Interviewer: What is the target, and where is the site?

Designer: It is a Pelobates cultripes protein, or possibly one domain of it, annotated as schizont-infected cell agglutination extracellular alpha domain-containing protein. The site is helical, with both nonpolar and charged side chains. Every structure and binding outcome here is computed, and none is measured.

Interviewer: The target sequence is: MPHSPASDGPAESELIENKSLHTMLQDLKASLRADFSQMATELCRNIHDEGGRTSNLKTKTEELCSAHNEVVDKLQRQEEEQAAMQQKMADMEDRSQRNNIRFCGIADTITAEAHLDNTA

The starting minibinder, our first template, is: MTKEELKERLRELIEEAKERLKEIPEDDEEGKEDYRLMILNAEIAVESDKPRGMRQLINHMEAWIDVDELLN

In silico complex, binder last:
Amino acid sequence: MPHSPASDGPAESELIENKSLHTMLQDLKASLRADFSQMATELCRNIHDEGGRTSNLKTKTEELCSAHNEVVDKLQRQEEEQAAMQQKMADMEDRSQRNNIRFCGIADTITAEAHLDNTA
Amino acid sequence: MTKEELKERLRELIEEAKERLKEIPEDDEEGKEDYRLMILNAEIAVESDKPRGMRQLINHMEAWIDVDELLN
């Protein structure tokens, strides 16, 4: 007797739903993140402009400014790491192409001719 | 909402955000930083005792948590 639990078909349907919903939610999340960062920036500016009122508020605001600065610093480091990685990949391609220009150029020609001969 | 109601709502949201921060994977630094920044903003807003700032934070924190809940 065939029995089919109906629990196992949702993977593709959920994946498609998740991609569309995921994109919308990611955009909303990015907007909210920008708003929180703007609030942090305004608090940091207000503390510097007004000189801080209480040690409790001053301390927490300094923590917020430090956390914000860490995020900015991390983004700068990520940009530097991406640029360094892109340069390493270009260097590896140059070394690979210097050695492989002789083989890779020959291989491209051989591949095209082999495609035409690959009717056997 | 009164100032006290705003403070109590923000404290609830701070506690919920702290619980969700514990669930962020250790290698997801961006996720952790998002929650830490949100929590710090909210704690400062509670201490500032300014209703407009507290309402603004409540709205944004509720939206963030709703979005994060839907992503899970």

The first mutant has M38L and E47M, in binder helix 2. Do they leave affinity intact?

Designer: Neither original residue has a known partner, because the template has no reliable pose. Predicted affinity stays about the same. The mutant is equally hard to place, so the template stands.

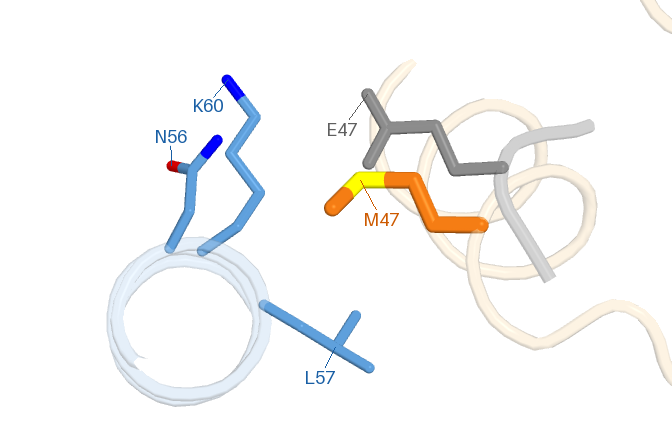
E47M near target N56, L57 and K60, with the old side chain gray, the new one orange and target residues blue. Only one of the repeated predictions is pictured each time, with dashes for its possible hydrogen bonds; the discussion ignores those that don't recur across predictions.

Interviewer: What is the expected outcome of A63M with D68Y, in helix 3, again without known partners?

Designer: Probably unchanged binding. Both side chains grow, but no convincing pose appears, and neither edit is kept.

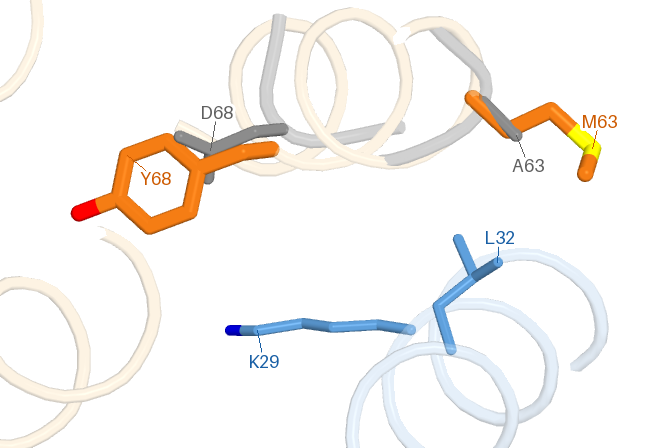
A63M and D68Y with target K29 and L32.

Interviewer: Does G31N, at another unplaced position in helix 2, reduce affinity?

Designer: No, predicted affinity seems steady. The binder still has no settled position, so the template stays.

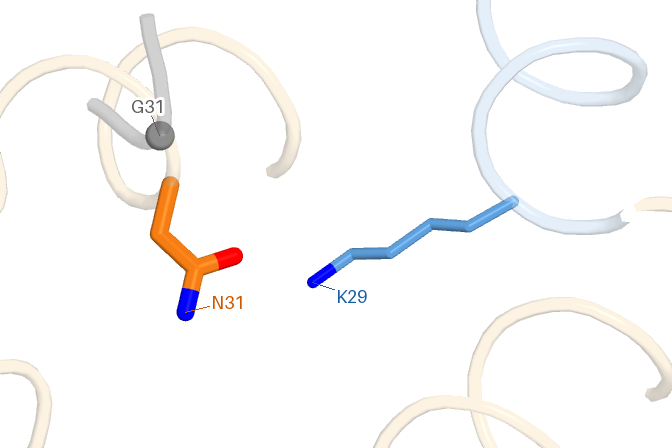
G31N with target K29.

Interviewer: Take E30M and N41L in helix 2 and H60D in helix 3, none with established contacts. Does this mutant gain, keep or lose binding?

Designer: It is likely to gain a great deal, and becomes the template. A pose emerges with binder L41 against target F36, M39, A40 and L64. Binder M30 grazes target L75, while binder D60 rests on target L32, D35 and F36, despite sharing D35's charge. Replacing polar asparagine with leucine plausibly suits that greasy patch, but the three edits share the credit.

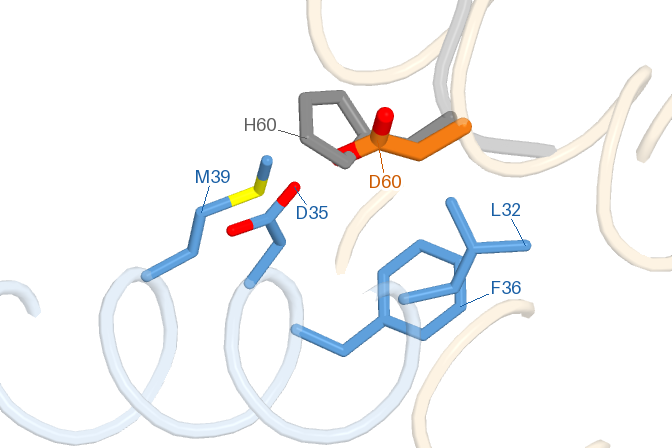
H60D with target L32, D35, F36 and M39.

Interviewer: In helix 2, E33 touches target V71 and pairs with K74, close to E70. L37 lies against target F36 and L64, and E47 hydrogen-bonds to target N56. What happens with E33K, L37M and E47F?

Designer: Predicted binding decreases, so the template stays. Binder K33 and F47 find no stable partners, and M37 retains only target F36. Binder L40 and L41 also lose target L64, suggesting that the nonpolar core loosens.

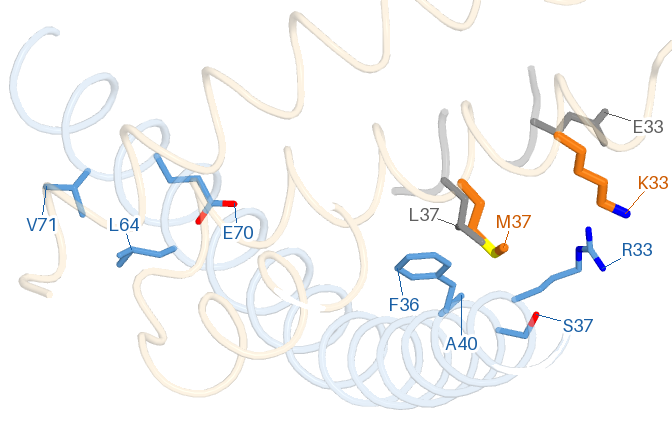
L37M and E33K with target residues including F36, L64, E70 and V71.

Interviewer: Binder D34 forms a salt bridge with target R33, L41 sits in the greasy patch, and A63 touches target L32. Do D34V, L41M and A63Y leave affinity intact?

Designer: No, predicted affinity drops sharply, and we discard them. The pose is no longer reliable. Losing a charge pair, reshaping a core residue and crowding a small position could each contribute.

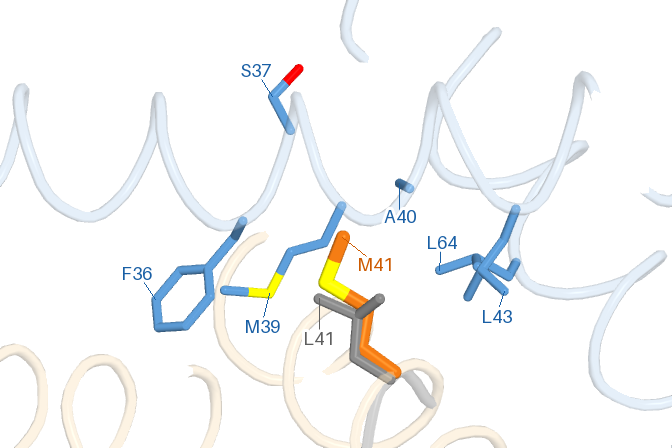
L41M, laid onto the template's pose, with target residues including F36, M39, A40 and L64.

Interviewer: What should we expect from E29M, L41F and E47L? Binder E29 just brushes target K74, L41 is in its patch, and E47 bonds to target N56.

Designer: Probably much diminished binding, so the template holds. No dependable pose remains. Phenylalanine may be too bulky for the leucine's space, though two glutamates disappear with it.

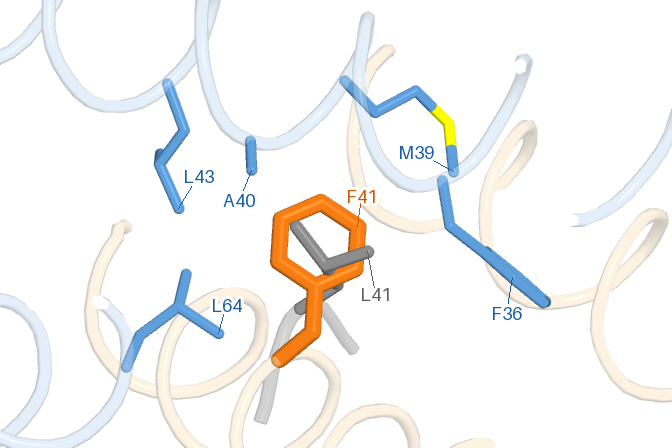
L41F with target F36, M39, A40, L43 and L64.

Interviewer: Binder L37 contacts target F36 and L64, E43 pairs with target K60, and D60 sits by target L32, D35 and F36. Do L37Y, E43Q and D60L reduce affinity?

Designer: Yes, predicted affinity seems to fall steeply, and none is kept. The pose is lost again. Any relief of repulsion from target D35 may be outweighed by a crowded tyrosine or the missing salt bridge.

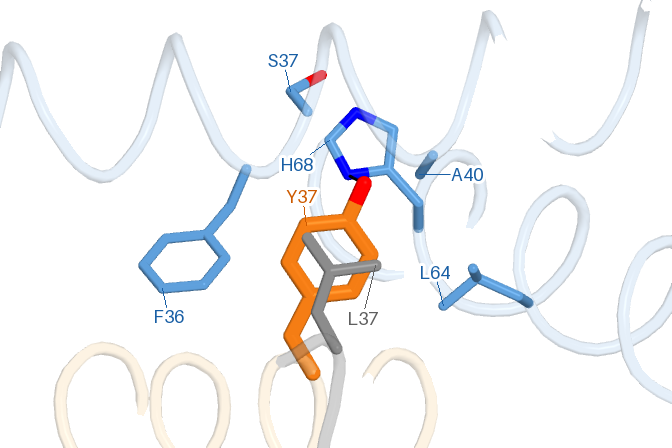
L37Y with target F36, S37, A40, L64 and H68.

Interviewer: Binder I44 nestles among target L43, L57, K60, T61 and L64, while S48, in a loop, skims target L57. Is I44V with S48I expected to keep, gain or lose binding?

Designer: It is likely to lose binding, so the template stays. Binder I48 reaches target L43 and L57, but the shorter V44 gives up target T61 and L64, and binder L37 leaves target F36. Added packing at the edge apparently cannot replace packing in the middle.

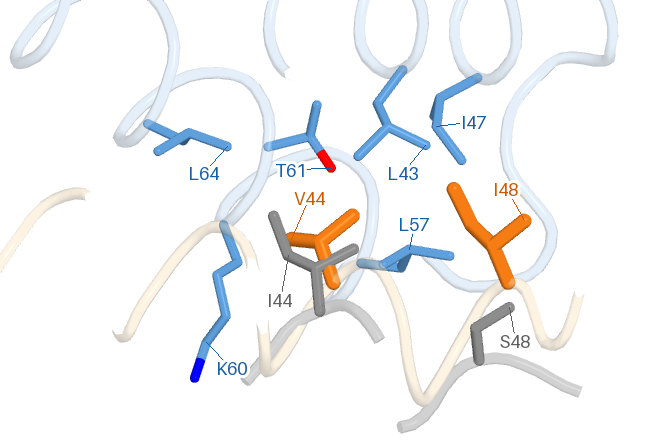
I44V and S48I with target residues including L43, L57, T61 and L64.

Interviewer: What happens with E33A alone? That glutamate touches target V71 and bridges to K74, beside target E70.

Designer: Predicted binding increases, giving a new template. The alanine packs against target K74, and binder E29, M30 and L37 gain contact with target K74, R33 and A67, respectively. Removing the repulsion from target E70 may help. A small side chain may also let the helices settle together, which lysine would not.

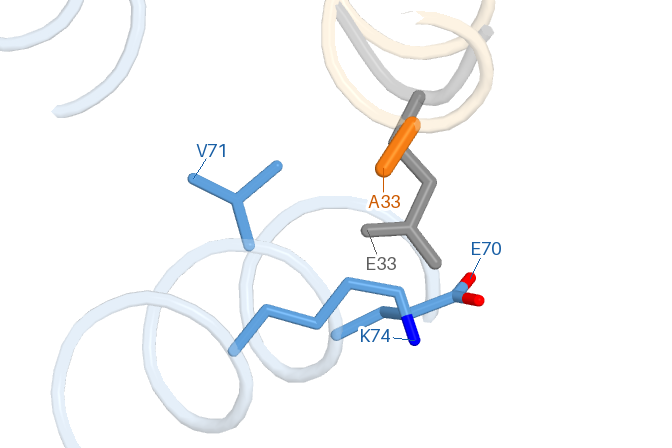
E33A with target E70, V71 and K74.

Interviewer: Does E43R, replacing the salt-bridge partner of target K60, leave affinity intact?

Designer: No, predicted affinity drops, and we keep the glutamate. The arginine makes no lasting contact, though binder A33 picks up target V71. This single edit suggests that a negative charge facing target K60 matters.

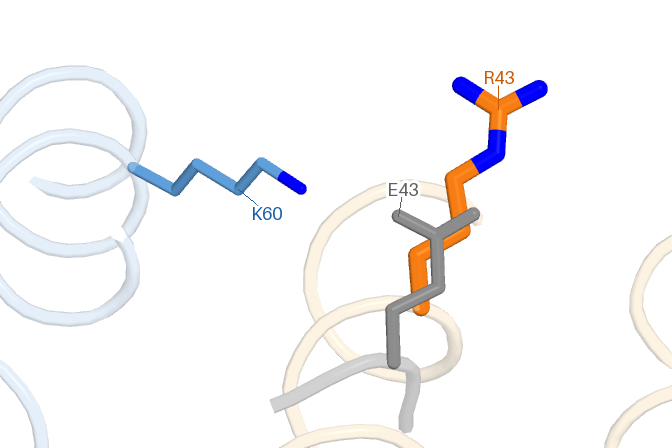
E43R with target K60.

Interviewer: Binder A33 touches target K74, D34 pairs with target R33, and E47 meets target N56 and K60. What is the expected outcome of A33E, D34L and E47Q?

Designer: Probably far weaker binding, so the template stands. Binder E33 regains its bridge to target K74, but L34 merely touches target R33, and Q47 keeps target K60 without the bond to N56. Binder M30 and W64 lose target R33, and L37 loses target F36. Undoing the alanine probably explains part of this.

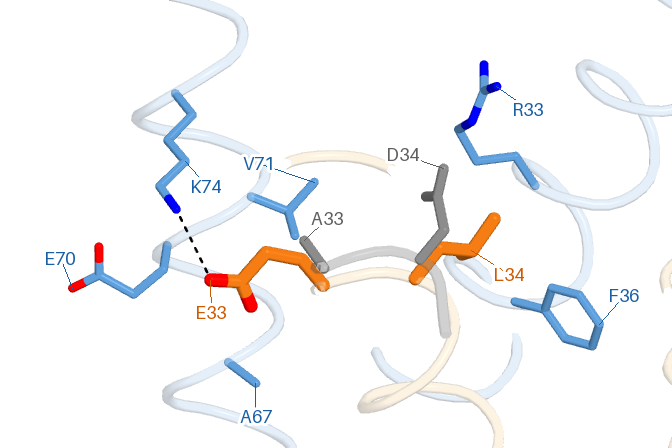
A33E and D34L with target residues including R33, E70, V71 and K74.

Interviewer: Binder D34, E43 and D68 form salt bridges with target R33, K60 and K29, respectively. Do D34E, E43R and D68G reduce affinity?

Designer: Yes, predicted affinity seems to plunge, and all are dropped. There is no trustworthy pose. E43R is unfavorable by itself, and glycine both removes a charge and may destabilize helix 3.

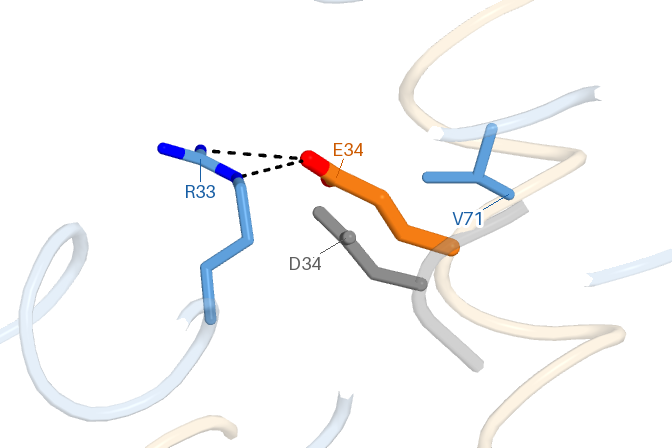
D34E with target R33 and V71.

Interviewer: Now E43R comes with M61I, in helix 3. The old residues meet target K60 and F36, respectively. Is that a gain, a loss or neither?

Designer: Likely a large loss, so the template stays. Binder R43 sits near the like-charged target K60. Binder I61 still touches target F36, but D60 loses its packing on target D35. The result is worse than E43R alone, perhaps because branched isoleucine fits this helix less well.

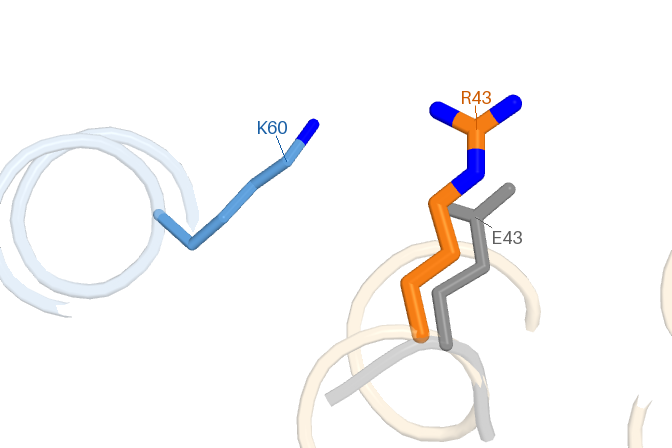
E43R with target K60.

Interviewer: Binder M30 touches target R33, V71, K74 and L75. What happens with M30V?

Designer: Predicted binding stays put, and so does the template. Valine keeps target K74 and L75 and adds Q78, while binder A33 shifts from target K74 to V71. A smaller nonpolar side chain seems sufficient at this edge.

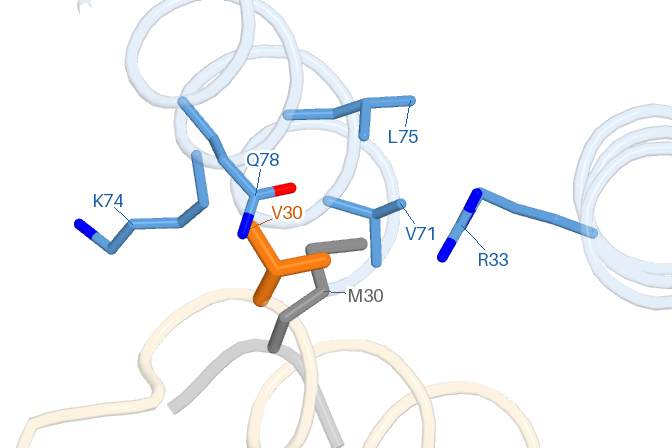
M30V with target R33, V71, K74, L75 and Q78.

Interviewer: Does D34Q, replacing the charged partner of target R33, leave affinity intact?

Designer: Yes, predicted affinity is intact, though the edit is not adopted. Glutamine only grazes target R33, F36 and V71, and binder M30 and L37 lose target R33 and F36, respectively. This salt bridge appears dispensable, so its loss alone probably doesn't explain the earlier drops.

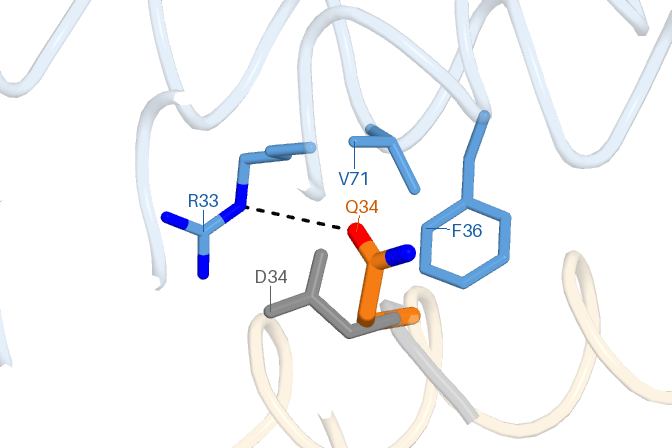
D34Q with target R33, F36 and V71.

Interviewer: What is expected of M30Y, where methionine spans target R33, V71, K74 and L75?

Designer: Probably diminished binding, so methionine stays. Tyrosine touches only target K74, which binder E29 and A33 now lose. Since valine is tolerated, the ring seems too large to fit.

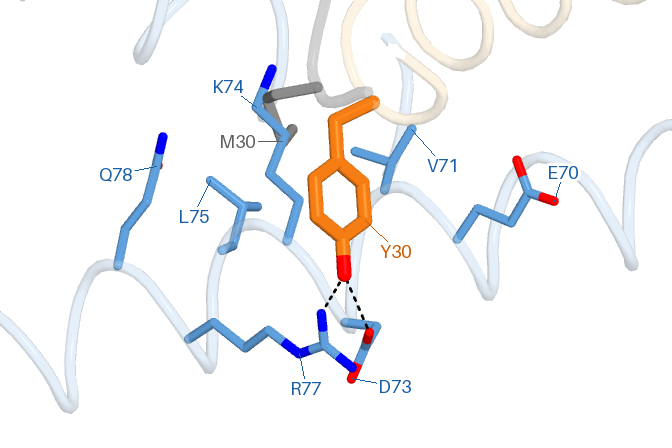
M30Y with target residues including V71, K74, L75 and Q78.

Interviewer: Neither D27, in a binder loop, nor G31, in helix 2, has a persistent target contact. Do D27S and G31N reduce affinity?

Designer: No, predicted affinity seems to increase, and both are kept. Binder S27 still has no partner and N31 only brushes target K29, so contacts don't explain the gain. G31N alone changes little in the starting design, but without a pose that cannot separate the two edits.

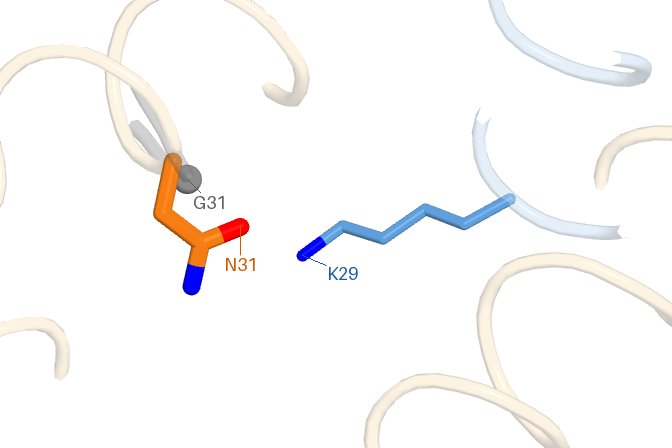
G31N with target K29.

Interviewer: Which design comes out best?

Designer: That last mutant, carrying D27S, E30M, G31N, E33A, N41L and H60D. It has a confident modelled interface and far better predicted binding than the start. Its sequence is: MTKEELKERLRELIEEAKERLKEIPESDEMNKADYRLMILLAEIAVESDKPRGMRQLINDMEAWIDVDELLN

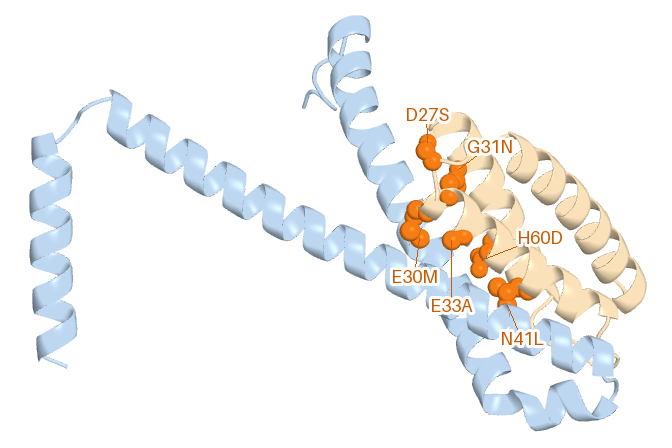
The final complex, with the target pale blue, the binder pale orange and side chains that differ from the start as orange spheres.

Interviewer: So what does this target want from a binder?

Designer: The predictions favor a nonpolar core, with binder L37, L40, L41 and I44 covering target F36, M39, L57 and L64. Helix 3 extends it, placing binder L57, M61 and W64 on target F36, and V67, L70 and L71 on target L25.

At the rim, they favor a small residue at binder position 33, methionine or valine at 30, and glutamate at 43 facing target K60. Position 34 accepts aspartate or glutamine. They disfavor glutamate at 33, arginine at 43 and tyrosine at 30. Mutants that alter 37, 41, 44 or 47 in the docked binder also fare worse, though always alongside other edits, so those positions are best left alone without being individually proven essential.